Scientist: The target is a UPF0033 domain-containing protein from Pseudomonadota: MSETVLDVRGLSCPLPVLKANRVLRDLPEGARLRVLATDRASVSDFQVFCRETGHALVSFADENGVFAFTIKRRAQG

The starting nanobody, numbered sequentially along its chain, is: QLQLVESGGGLVQAGGSMRLSCAASRNIRLPEAGWHRQAPGKQRELVAKIVISKIDYADSVKGRFTISRDNTKNTVYLQMNSLKVEDTAVYYCAAETFGDDDEYWGQGTQVTVSS

Colleague: Every structure and outcome here is predicted, and none is measured.

Scientist: The first trial is V51T in the binder's CDR2, where valine rests against target P14. Is it predicted to improve on the starting sequence?

Colleague: No, it is a large step backward. No reliable bound arrangement emerges. Threonine swaps a methyl for a hydroxyl, which probably suits the nonpolar proline ring poorly.

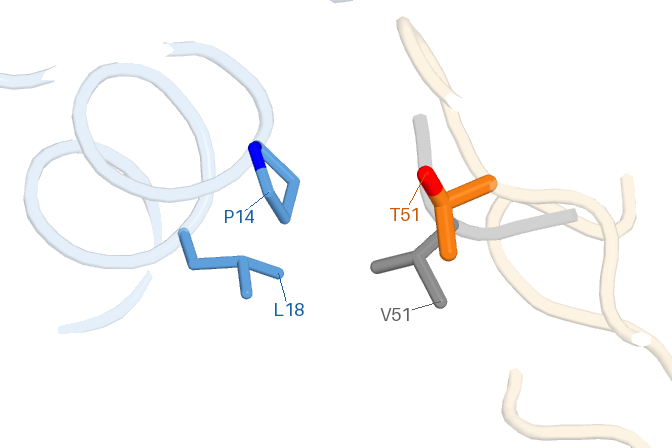
V51T overlaid on the parent pose near target P14 and L18, with the old side chain gray, the new one orange and target residues blue. Only one of the repeated predictions is pictured each time, with dashes for its possible hydrogen bonds; the discussion ignores those that don't recur across predictions.

Scientist: Binder P31, in CDR1, has no stable target contact. Would P31A make binding worse or better?

Colleague: Better, by prediction, so this becomes the parent sequence. Alanine has no stable contact either, so its contacts don't explain the gain. Removing proline's constraint may let the loop settle differently.

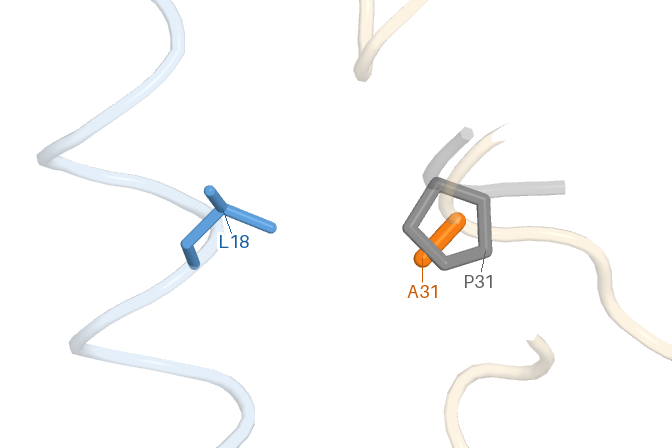
P31A, shown with target L18.

Scientist: Binder R29 lies against target E52 and T53, hydrogen bonds to the T53 backbone and sits near the like-charged R74. Should R29A be avoided?

Colleague: Yes, predicted binding drops. Alanine touches only E52, and binder V51 loses target L18, although binder F98 gains target V17. Arginine's reach and hydrogen bond seem to outweigh any repulsion.

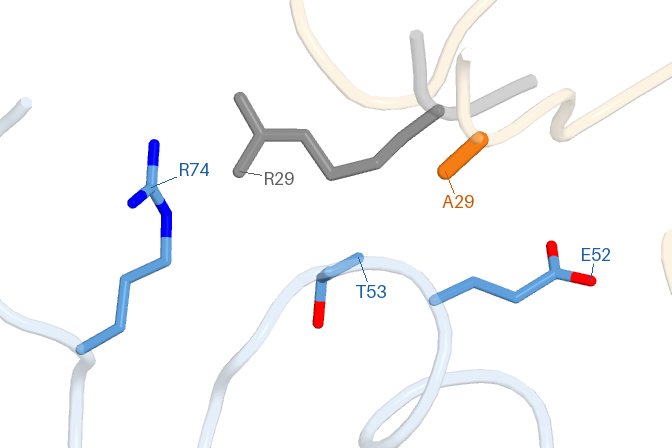
R29A beside target E52, T53 and R74.

Scientist: In CDR3, binder G99 grazes target R25, while binder D101 forms a salt bridge with it. Would G99D with D101W hurt the binder's grip?

Colleague: Yes, it is expected to weaken greatly. D99 makes a backbone hydrogen bond to R25 and a salt bridge with target R74, and W101 meets target L18 and N21. These may not repay the loss of the original salt bridge and of binder V51's contact with L18, but neither substitution can be blamed alone.

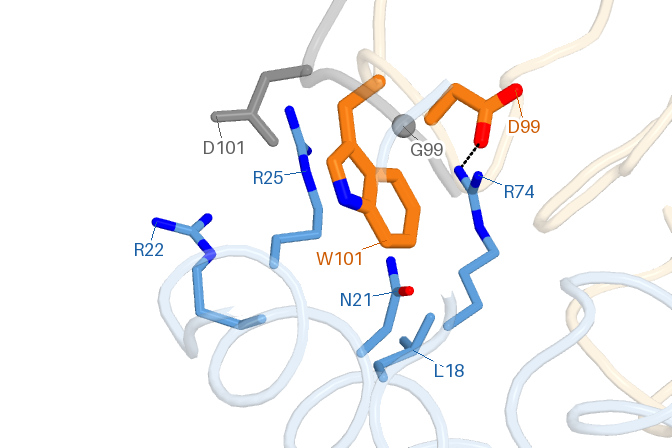
G99D and D101W among target L18, N21, R22, R25 and R74.

Scientist: Binder L30 brushes target E52, and binder V51 sits against target P14 and L18. Is L30Y with V51T predicted to improve on the parent sequence?

Colleague: No, it ranks far lower. The binder has no convincing placement. V51T was already damaging alone, so this says little about L30Y except that it brings no rescue.

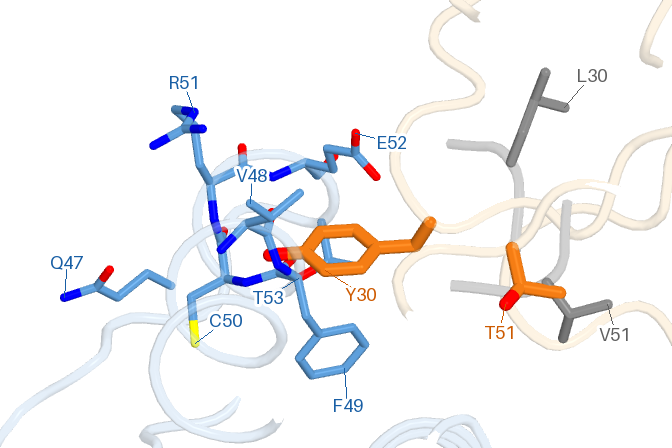
L30Y and V51T overlaid on the parent pose, with target residues Q47 through T53.

Scientist: Would D101Q alone, at the binder's salt bridge to target R25, make binding worse or better?

Colleague: Far worse in the predictions. The bound arrangement becomes uncertain. Glutamine is polar but neutral, which suggests that the negative charge matters opposite this arginine.

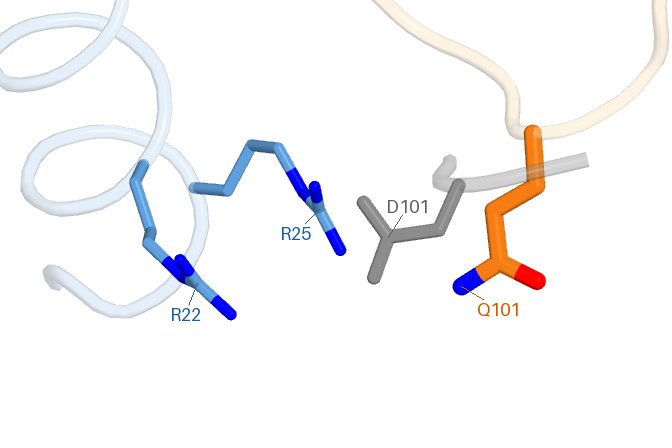
D101Q near target R22 and R25.

Scientist: Binder S53, in CDR2, hydrogen bonds to target D45. Should S53Y be avoided?

Colleague: Yes, computed binding falls sharply. No dependable pose results. Tyrosine keeps a hydroxyl, but its bulky ring probably cannot fit where serine makes that short connection.

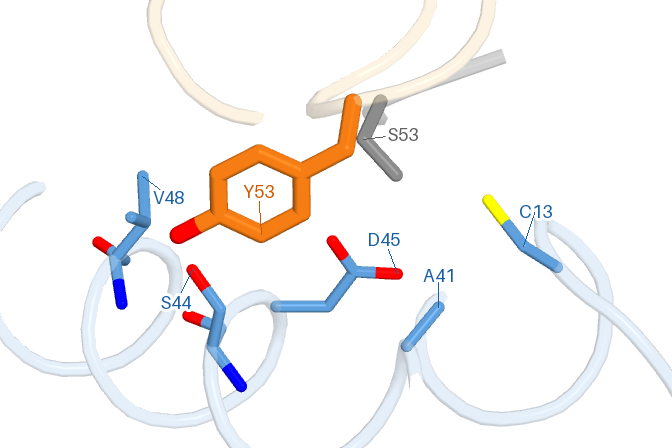
S53Y overlaid on the parent pose near target C13, A41, S44, D45 and V48.

Scientist: Binder I52 nestles among target C13, P14, V17, L18 and D45. Would I52L hurt the grip when paired with R29P, which replaces the arginine against target E52 and T53?

Colleague: Yes, the modelled grip is much weaker. Leucine loses C13 and L18, and proline keeps only E52. Isoleucine's branching may fit this patch better, though the two effects aren't separated.

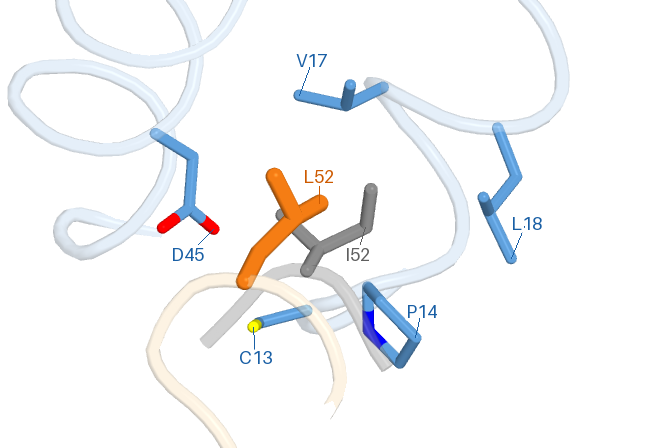
I52L among target C13, P14, V17, L18 and D45.

Scientist: Binder V51 and I52 share that largely nonpolar patch around target P14 and L18. Is V51W with I52W a predicted improvement?

Colleague: No, it is a major setback. The binder cannot be placed with confidence. Two adjacent tryptophans are probably too large for the space, however hydrophobic they are.

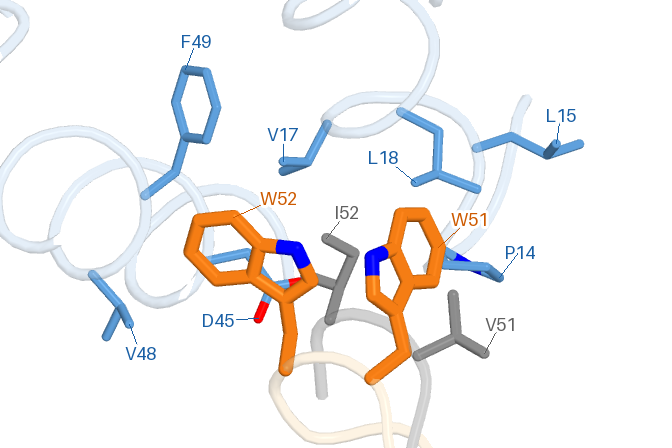
V51W and I52W overlaid on the parent pose, with target residues including P14, V17, L18 and D45.

Scientist: Binder D100 only skims target R25, while binder R29 contacts target E52 and T53. Would R29P with D100G be worse or better?

Colleague: Predicted binding is worse. Proline touches E52 and T53 but lacks arginine's hydrogen bond. Glycine makes no lasting contact, and binder D101 loses its salt bridge to R25. Either loss could contribute.

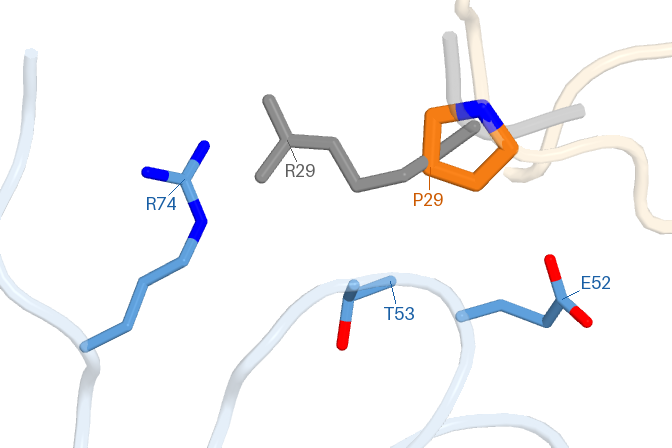
R29P beside target E52, T53 and R74.

Scientist: At those same binder positions, facing target E52, T53 and R25, should R29S with D100L be avoided?

Colleague: Yes, expected binding drops steeply. There is no trustworthy pose to inspect. Serine lacks arginine's reach and leucine removes a negative charge near R25, so both are plausible causes.

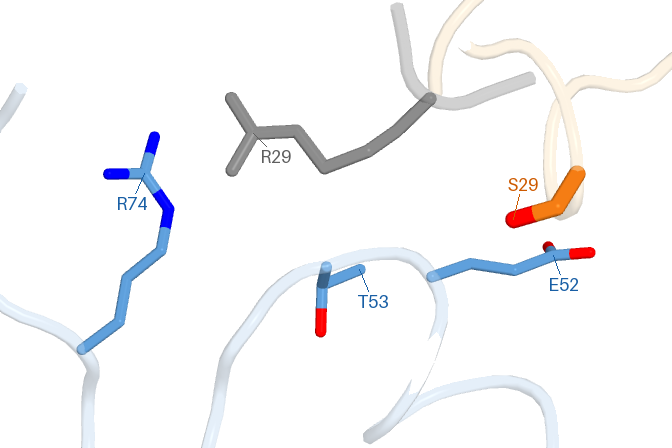
R29S overlaid on the parent pose near target E52, T53 and R74.

Scientist: Would D100G alone hurt the grip, given how lightly that aspartate touches target R25?

Colleague: Yes, severely, according to the prediction. The binder has no well-defined placement. Aspartate may help through its charge or by shaping CDR3. The contacts don't explain why the loss is milder alongside R29P.

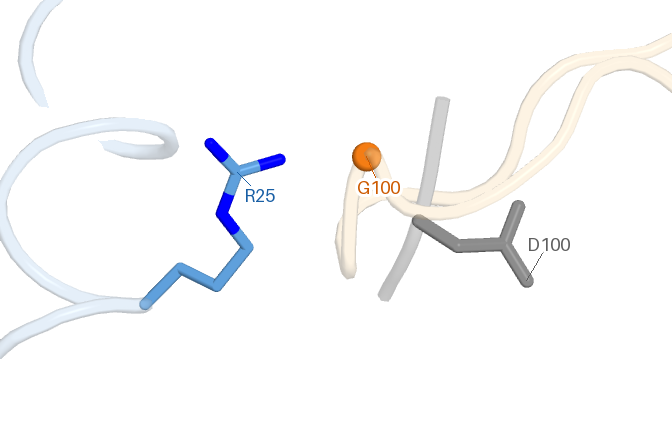
D100G near target R25.

Scientist: Binder F98, in CDR3, lies against target N21, F49 and T53, with a backbone hydrogen bond to N21. Is F98Y predicted to improve on the parent sequence?

Colleague: Yes, it is an improvement, and it is carried forward with P31A. Tyrosine keeps those contacts and adds packing and a hydrogen bond with target E52. Binder G99 also gains a backbone hydrogen bond to target R25. The hydroxyl likely adds a polar anchor while preserving the ring's fit.

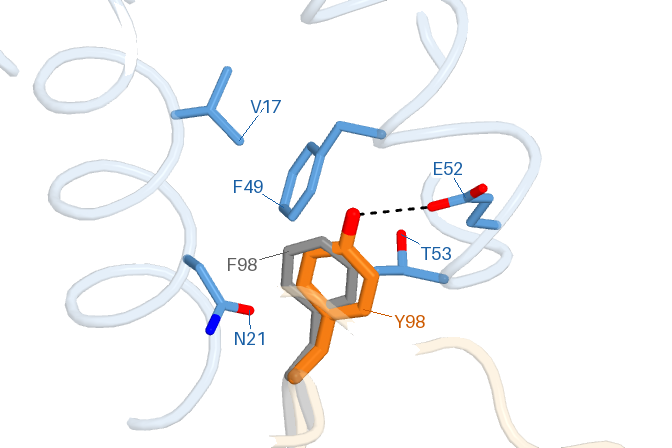
F98Y among target V17, N21, F49, E52 and T53.

Scientist: In this parent sequence, binder R29 touches only target E52. Would R29A now be worse or better?

Colleague: Much worse for predicted binding. No clear pose remains. Alanine loses in both backgrounds, suggesting that a long, positive side chain is useful near E52.

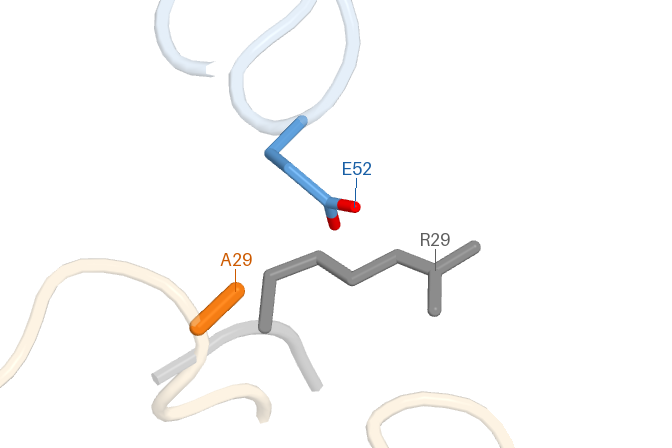
R29A beside target E52.

Scientist: Binder K54, in CDR2, leans on target C13 and P14. Should K54L be avoided?

Colleague: Yes, modelled binding falls a long way. Without a reliable pose the reason is uncertain, but lysine's flexible, unbranched chain may lie along this surface in a way leucine cannot.

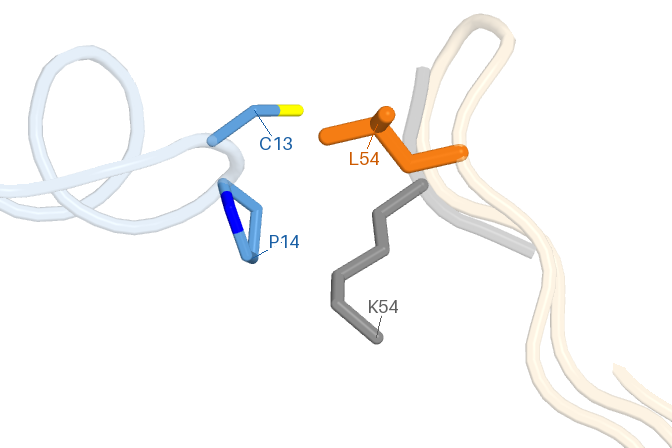
K54L overlaid on the parent pose near target C13 and P14.

Scientist: Binder E32, in CDR1, has no persistent target contact, and binder G99 has its backbone hydrogen bond to target R25. Would E32G with G99W hurt the grip?

Colleague: No, it is predicted to improve it, and both join the parent sequence. W99 gives up that bond and lies against target T53 and R74, while G32 still has no persistent contact. The broad indole ring may bury more surface, but E32G could also help through loop shape or charge.

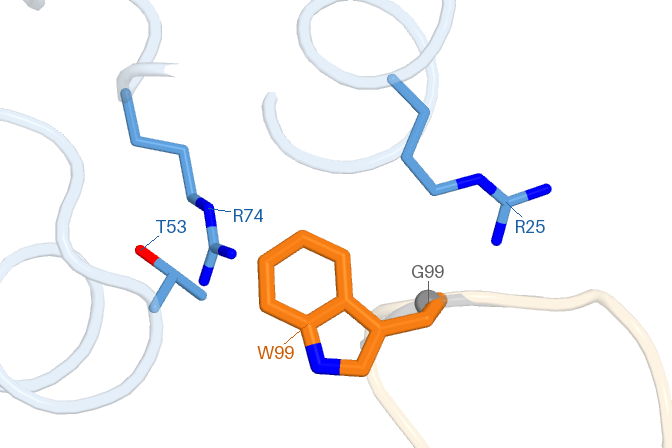
G99W near target R25, T53 and R74.

Scientist: Binder I52 still contacts target C13, P14, V17, L18 and D45. Is I52T a predicted improvement?

Colleague: No, it is a large step backward. Threonine retains only P14 and V17. Being smaller and more polar, it probably fills the patch poorly.

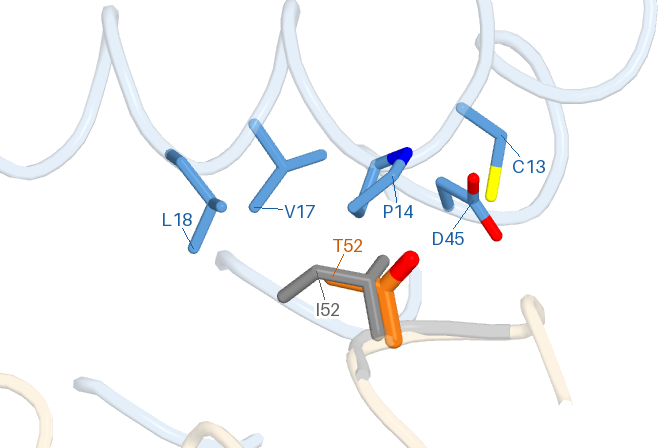
I52T among target C13, P14, V17, L18 and D45.

Scientist: Which design ranks best overall?

Colleague: The one carrying P31A, E32G, F98Y and G99W ranks far above the start and has a confidently predicted interface: QLQLVESGGGLVQAGGSMRLSCAASRNIRLAGAGWHRQAPGKQRELVAKIVISKIDYADSVKGRFTISRDNTKNTVYLQMNSLKVEDTAVYYCAAETYWDDDEYWGQGTQVTVSS

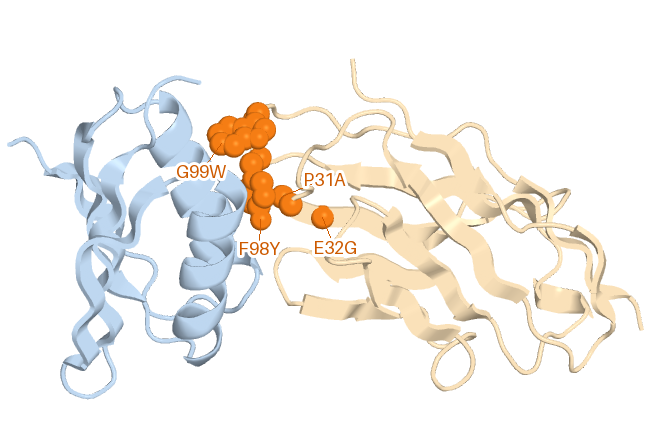
The final complex, with the target pale blue, the binder pale orange and side chains that differ from the start as orange spheres.

Scientist: What does this target want from a binder?

Colleague: In CDR2, the predictions favor compact, branched hydrophobic side chains, V51 and I52, on the target patch around P14, V17 and L18. Beside them, they favor the small hydrogen bond donor S53 facing target D45, and the flexible K54 along target C13 and P14.

In CDR3, they favor an aromatic ring with a hydroxyl, Y98, spanning target N21, F49, E52 and T53, and the acidic D100 and D101 facing target R25. Binder W99 covers target T53 and R74, though its benefit is seen only together with G32. In CDR1, they favor alanine over proline at 31, and the long, positive R29, which forms a salt bridge with target E52 in the final model.

They argue against threonine at binder positions 51 or 52, paired tryptophans there, a bulky ring at 53, leucine at 54, shortening R29, and removing either negative charge at 100 or 101.